# A nanobody against a CdiI immunity protein domain

Target, a CdiI immunity protein domain-containing protein from the Rhizobium/Agrobacterium group: MREFVAKSPGFRAFTRAIIHDPLIFRSHDDIIDFGIGHVLHQFPDTADDLDNFLDYWLNANATDQQLEDLWAASNADFFLIGEAVRPFLARVLEMLREQRGKPSP

Starting nanobody: QVQLVESGGGLVQAGGSLRLSCAVSGRTSGTGAMGWFRQAPGKEREFVATIIWSRDIPLYADSVKGRFTISRDTAKNMVFLQMNSLKIEDTALYYCAVYSGIIGRSRVLERYNAYWGQGTQVTVSS

Predicted starting complex, target first:
Amino acid sequence: MREFVAKSPGFRAFTRAIIHDPLIFRSHDDIIDFGIGHVLHQFPDTADDLDNFLDYWLNANATDQQLEDLWAASNADFFLIGEAVRPFLARVLEMLREQRGKPSP
Amino acid sequence: QVQLVESGGGLVQAGGSLRLSCAVSGRTSGTGAMGWFRQAPGKEREFVATIIWSRDIPLYADSVKGRFTISRDTAKNMVFLQMNSLKIEDTALYYCAVYSGIIGRSRVLERYNAYWGQGTQVTVSS
């Protein structure tokens, strides 16, 4: 899983934003919005890579364990465990496309 | 069917130690988080410690860091909580749980599909 993360500058930019535990926010959407904001404002050239990375993994028939391991290979300052991973990543992709004016899948 | 059985609770003087055990049967996957929560009378159930099963990563609430140690025995499908330097405010019913979730450094942000034991009482006296 580490090599897949190393090859995705968009995913690394998103997860790197969550190094300081801002998880005192009241919802997932606040966390995700913060990470997407980091990508779109600081590393806008990686936004397509983030979209492609999430779309690939959400459609790859990956197991919950594989997605957990993928997330664990990032530098994010929290853990997504078991059945929590897939809906979180799907929401990231949905919100990314909404903020870029792209239709949701 | 997932079943969890806690043991090791009891009465102990402040400054003392207890070791809690949780045996899990009927698990359907080798993934997830497994850990301990507690509920004192009149309070909400709160996070104590968890272990990320597949990676053997322990996480602790700030109130117990340095005093409590969570560990696992994968062969026996068991989780343990070593509680040292016990304080009166540690008095609670301690629950073992298996769950999926979003877990920060010192708290569980969300839980999905949690399975709970019946709890074991820990009482700390002066």

The site centres on a target strand, Phe79 to Ile81, flanked by loop residues Asp77, Phe78, Gly82 and Glu83. Nearby helices supply Leu23, His28, Ala84 and the acidic Glu68 and Asp69. Numbering is sequential along each chain, with no antibody scheme applied.

All structures and binding effects here are predicted by computer, and none is measured. Each round makes swaps in the nanobody and is compared with the current lead, initially the starting sequence.

## CDR1 and CDR3 around the target strand

Round 1 makes Gly32Lys/Ser106Asp. Gly32 grazes the target's Glu68 and Ile81, while Ser106 has no lasting contact. Computed binding goes down sharply. The variant cannot be placed reliably on the target, so its contacts are unknown. Lysine might suit the nearby acid, but there may be no room for it.

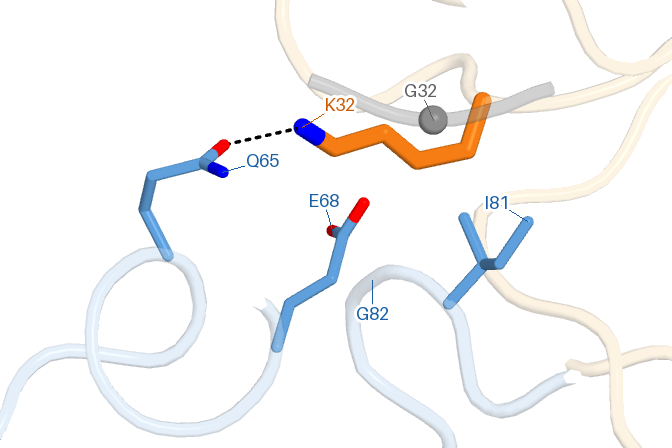
Gly32Lys near the target's Glu68 and Ile81, with the old side chain gray, the new one orange and target residues blue. These views use one predicted model apiece and draw its polar contacts as dashes; the text counts only contacts that most of the models share.

Round 2 tries Ile102Leu/Asn113His. Ile102 nestles against the target's His28, Phe78 and Leu80, and Asn113 hydrogen-bonds to its Glu83. Computed binding goes down, and the pose is uncertain. Leucine branches differently from isoleucine and histidine is bulkier than asparagine, so either could spoil a close fit.

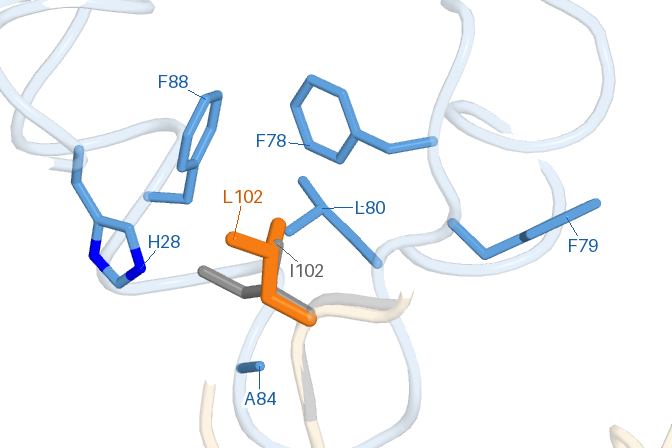
Ile102Leu among the target's His28, Phe78 and Leu80.

In round 3 the swaps are Gly101Ile/Leu109Trp. Gly101 forms a backbone-to-backbone hydrogen bond with the target's Ile81, and Leu109 brushes its Leu23. The result is a steep fall in computed binding, with no dependable pose. Backbone pairing needs a close approach, which a side chain at 101 could obstruct, though the large tryptophan may also interfere.

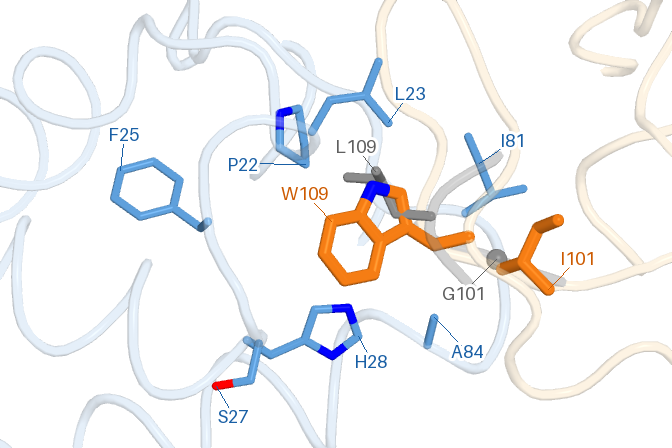
Gly101Ile/Leu109Trp with the target's Leu23, His28 and Ile81.

Round 4 combines Gly101Leu/Tyr112Leu, changing the same glycine and a tyrosine that rests on the target's Ala84. Computed binding again goes far down, and no clear complex emerges. Crowding at 101 would explain both this round and the previous one, but losing the tyrosine ring could matter too.

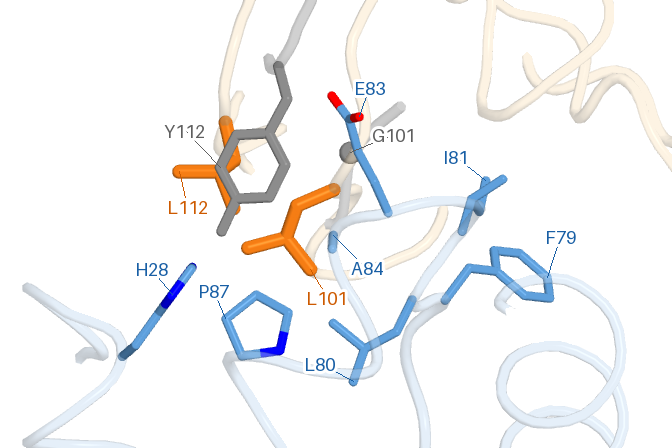
Gly101Leu/Tyr112Leu with the target's Ile81 and Ala84.

## CDR2 and CDR3 at the strand and acidic helix

Round 5 makes Leu59Trp/Gly101Phe/Tyr112Arg. The original residues meet the target's Phe79, Ile81 backbone and Ala84, respectively. Computed binding goes down heavily. Without a trustworthy pose, the added bulk at 59 and 101 and the new charge at 112 all remain possible causes.

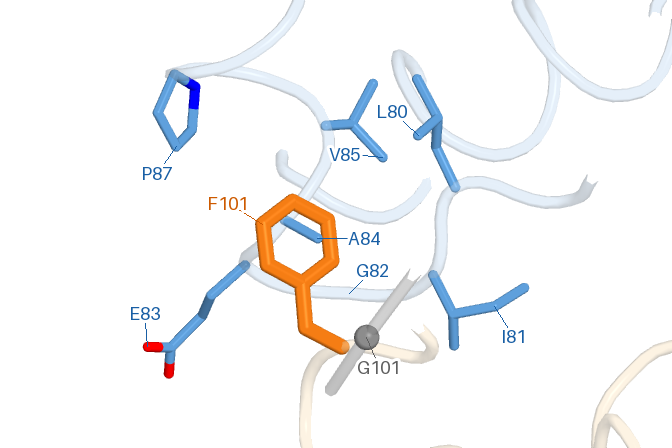
Gly101Phe near the target's Leu80, Ile81 and Ala84, with the variant laid onto the earlier design's pose.

Round 6 brings Ile57Leu/Ile103Pro/Arg107Met. Ile57 lies against the target's Phe79, Ile103 pairs with that residue's backbone, and Arg107 leans on the target's Leu23. Down goes computed binding, by a wide margin, and the docking is unresolved. Proline is a natural suspect because it lacks a backbone NH and restricts the chain's shape, although it is not tested alone.

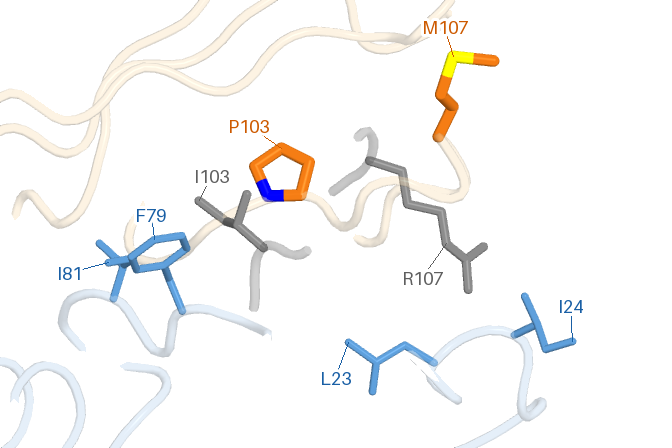
Ile103Pro/Arg107Met with the target's Phe79 and Leu23, the variant laid onto the earlier design's pose.

Round 7 tests Gly32Val/Ser54Arg/Ser100Ala. Gly32 sits lightly by the target's Glu68 and Ile81, and Ser54 hydrogen-bonds to that glutamate. Ser100 lies against the target's Gly82 and Glu83, bonding to the latter's backbone. Computed binding goes down a long way, leaving no credible pose. Two small residues grow and both serine hydroxyls vanish, so crowding and lost hydrogen bonds are each plausible.

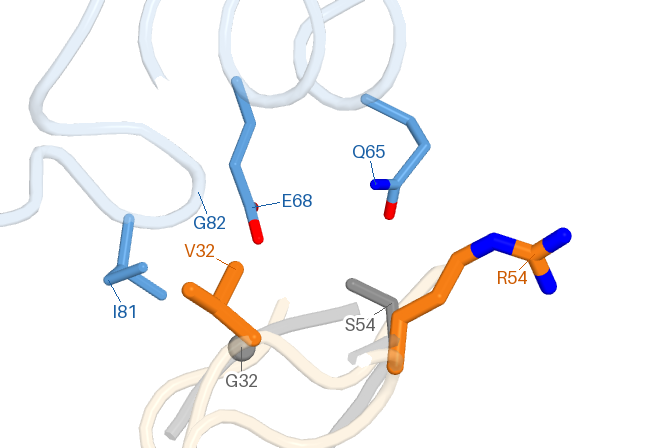
Gly32Val/Ser54Arg near the target's Glu68 and Ile81, with the variant laid onto the earlier design's pose.

Round 8 pairs Arg55Lys/Leu59Trp. Arg55 forms a salt bridge with the target's Asp69 and touches its Ala72, while Leu59 contacts its Phe79. A large drop in computed binding follows, and the placement is unreliable. Lysine keeps the charge but lacks arginine's reach and forked hydrogen-bonding group. Alternatively, tryptophan may be too big, as it may be in round 5.

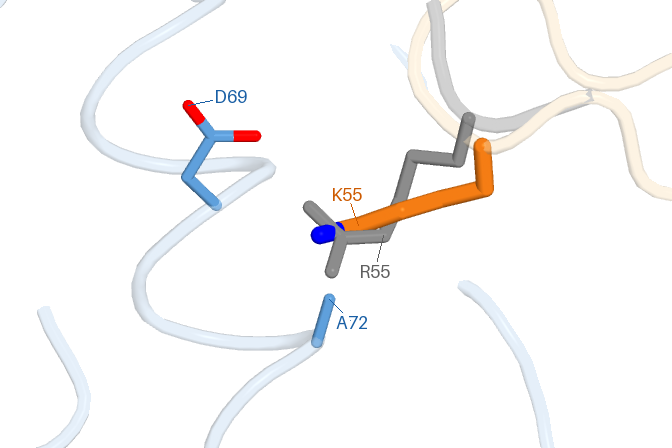
Arg55Lys beside the target's Asp69 and Ala72.

Round 9 makes Arg55Met/Gly101Tyr, at the salt bridge to the target's Asp69 and the backbone bond to its Ile81. Computed binding goes down steeply, with no settled pose to inspect. Methionine cannot form a salt bridge, and tyrosine may crowd the strand like the other replacements at 101. The starting sequence remains the current lead.

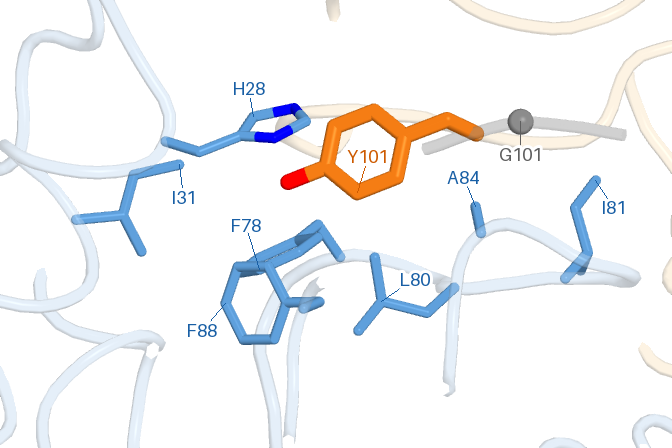
Gly101Tyr near the target's His28, Leu80 and Ile81.

## CDR1 beside the target's Ile81

Round 10 introduces Thr31Leu/Ala33Leu. Thr31 skims the target's Gln65, Glu68 and Gly82, and Ala33 only just reaches its Ile81. Computed binding goes up, and this design becomes the current lead. Leu33 now sits firmly against Ile81, while Leu31 lightly contacts the target's Ile81, Gly82 and Glu83. The binder's Gly30 gains a backbone bond to Glu83, and its Ser100 loses one. Better hydrophobic cover of Ile81 is a likely reason, though the two leucines cannot be credited separately.

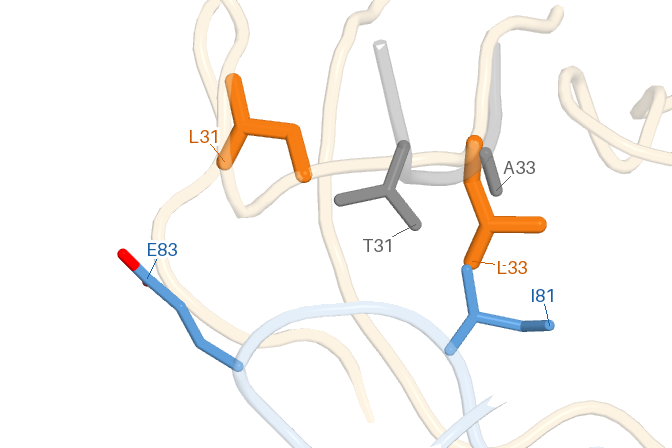
Thr31Leu/Ala33Leu with the target's Ile81 and Glu83, the old binder laid onto the new pose.

## CDR3 along the target's Phe78 to Leu80

Round 11 adds Ile102Val/Ile103Val/Arg111Leu to that lead. Ile102 contacts the target's His28, Phe78 and Leu80, Ile103 pairs with its Phe79 backbone, and Arg111 has no stable partner. Computed binding holds about level, so the lead is unchanged.

Val102 keeps Phe78 and Leu80 but loses His28. Val103 retains the backbone bond and also nestles against Phe79, while Leu111 makes no lasting contact. Elsewhere the binder's Arg107 and Leu109 gain contacts with the target's Leu23 and Pro22, and the bond to its Glu83 backbone returns from Gly30 to Ser100. Gains and losses may cancel.

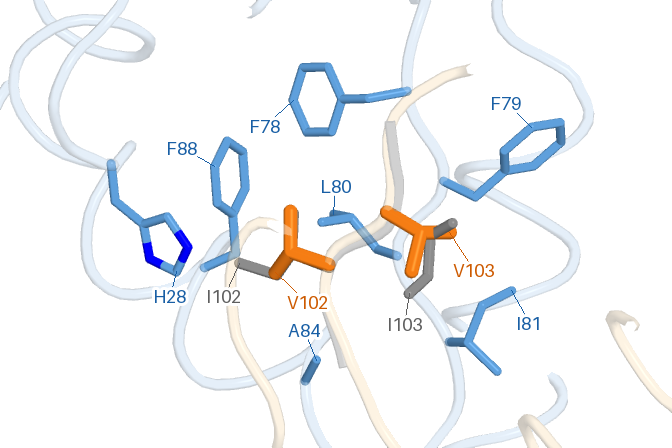
Ile102Val/Ile103Val with the target's His28, Phe78, Phe79 and Leu80.

Round 12 tries Ile103Val/Arg111Leu/Ala114Pro. Of the old residues, only Ile103 steadily engages the target, through the Phe79 backbone. This time computed binding goes up, and all three swaps join the two CDR1 leucines in the current lead.

Val103 again adds close contact with Phe79, and Ser100 takes over from Gly30 in bonding to the target's Glu83 backbone. Neither Leu111 nor Pro114 has a steady target contact. The difference from round 11 is that Ile102 stays and proline enters, so the longer side chain, a stiffer loop or both may help.

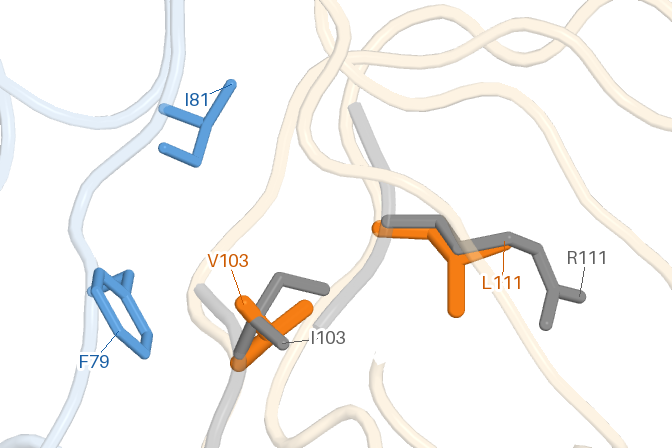
Ile103Val/Arg111Leu, with the target's Phe79 and Ile81 drawn.

## CDR2 and CDR3 across the site

Round 13 makes Arg55Thr/Ser106Phe/Arg107His. Arg55 holds the salt bridge to the target's Asp69, Ser106 now grazes its Leu23, and Arg107 rests on that leucine. Computed binding goes down. Thr55 and His107 have no steady partners, and Phe106 merely brushes the target's Asp21. Both arginines probably supply reach, and at 55 charge, that their replacements lack.

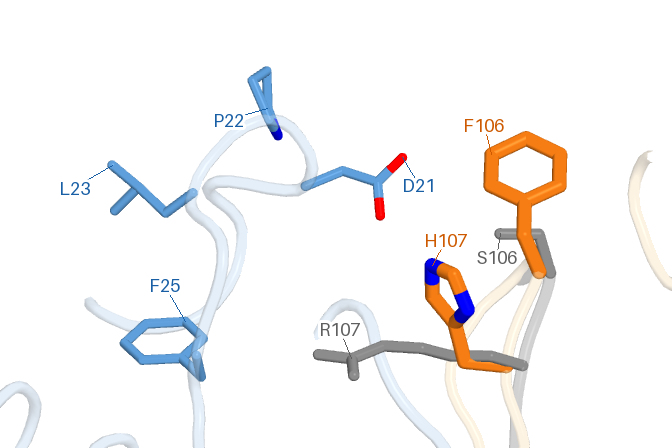
Ser106Phe/Arg107His near the target's Asp21 and Leu23.

Round 14 tests Pro58Thr/Ile102Val. Pro58 makes no regular target contact, and in this lead Ile102 lies against the target's Phe78 and Leu80. The pair sends computed binding down. Val102 keeps both neighbours and Thr58 gains none, but the binder's Val103 loses its snug contact with the target's Phe79. Valine may fill the space less well, or removing proline may loosen CDR2 between two residues that contact Phe79.

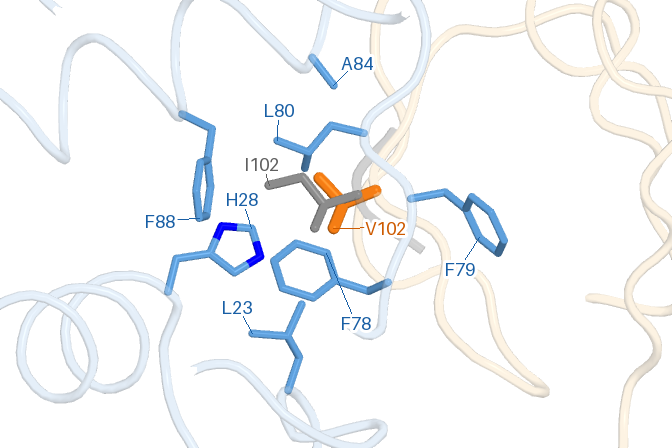
Ile102Val beside the target's Phe78, Phe79 and Leu80.

Round 15 makes Ser100Phe/Ser106Tyr. Ser100 contacts the target's Gly82 and Glu83 and bonds to the Glu83 backbone, while Ser106 skims its Leu23. Computed binding goes down here. Phe100 spreads over the target's Ile81, Gly82 and Glu83 without the hydrogen bond, and Tyr106 only grazes its Asp21 and Leu23. The binder's Ser54 also loses its bond to the target's Glu68. The extra aromatic surface apparently does not repay the lost polar contacts.

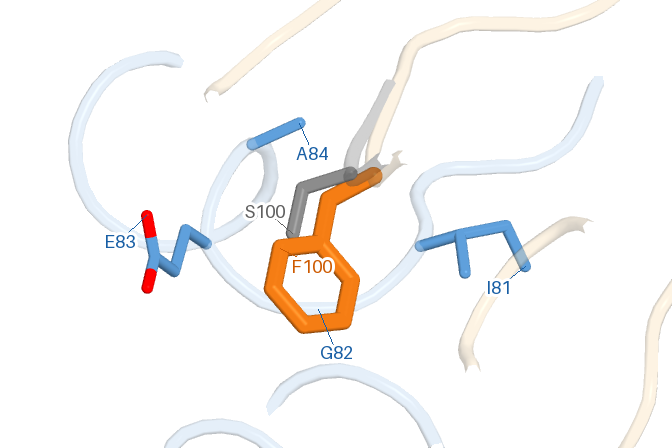
Ser100Phe against the target's Ile81, Gly82 and Glu83.

Round 16 pairs Leu59Ala/Asn113Gln. Leu59 rests on the target's Phe79, and Asn113 hydrogen-bonds to its Glu83. Computed binding goes down sharply. Ala59 has no lasting contact, Gln113 only brushes Glu83, and the binder's Val103 loses its close fit against Phe79. Alanine seems too short and glutamine poorly placed for the bond, though their shares of the loss are unknown.

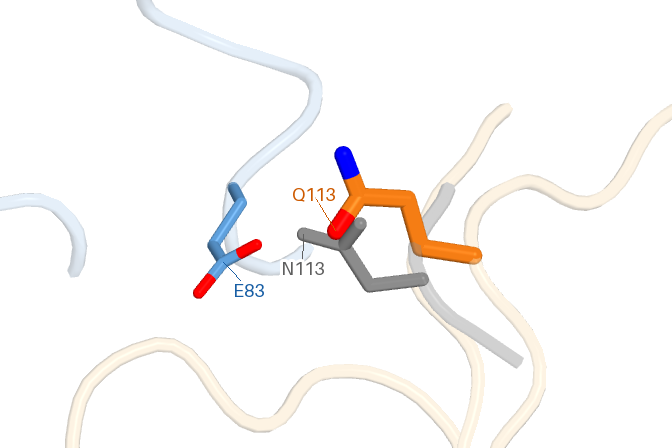
Asn113Gln beside the target's Glu83.

## The whole interface

The best design overall comes from round 12 and carries Thr31Leu/Ala33Leu/Ile103Val/Arg111Leu/Ala114Pro. Its computed binding is far above the start's, and the predicted interface is moderately confident.

Final nanobody: QVQLVESGGGLVQAGGSLRLSCAVSGRTSGLGLMGWFRQAPGKEREFVATIIWSRDIPLYADSVKGRFTISRDTAKNMVFLQMNSLKIEDTALYYCAVYSGIVGRSRVLELYNPYWGQGTQVTVSS

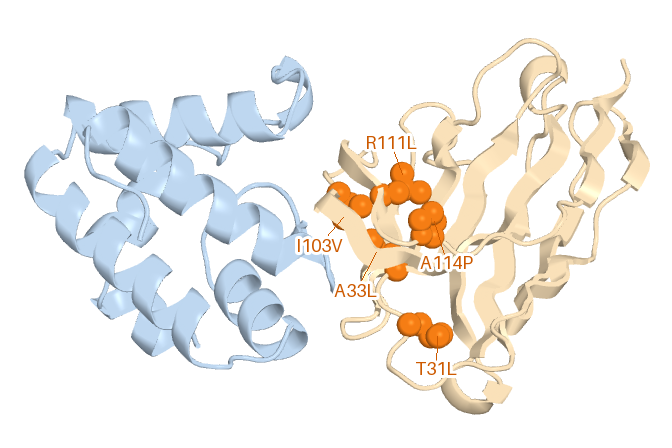
The final complex, with the target pale blue, the binder pale orange and side chains that differ from the start as orange spheres.

The predictions favor a binder that pairs its backbone with the target strand, through Gly101 to Ile81 and Val103 to Phe79, and surrounds that strand with medium-sized aliphatic side chains. Leu33 and Ile52 cover the target's Ile81, while Ile52, Ile57, Leu59 and Val103 gather around its Phe79. Ile102 meets its Phe78 and Leu80. Farther out, the binder's Arg107 and Tyr112 rest on the target's Leu23 and Ala84.

Around this core, the predictions favor polar groups of suitable length. The binder's Arg55 and Arg105 form salt bridges with the target's Asp69 and Asp77. Its Ser54 bonds to the target's Glu68, Glu110 to His28, and Ser100 and Asn113 to Glu83.

Predicted binding falls in designs with a bulky residue at binder position 101, proline at 103, lysine or valine at 32, tryptophan or alanine at 59, or a replacement for Arg55, Ser100 or Asn113. These are the changes to avoid, with the caution that each is tested only alongside other swaps.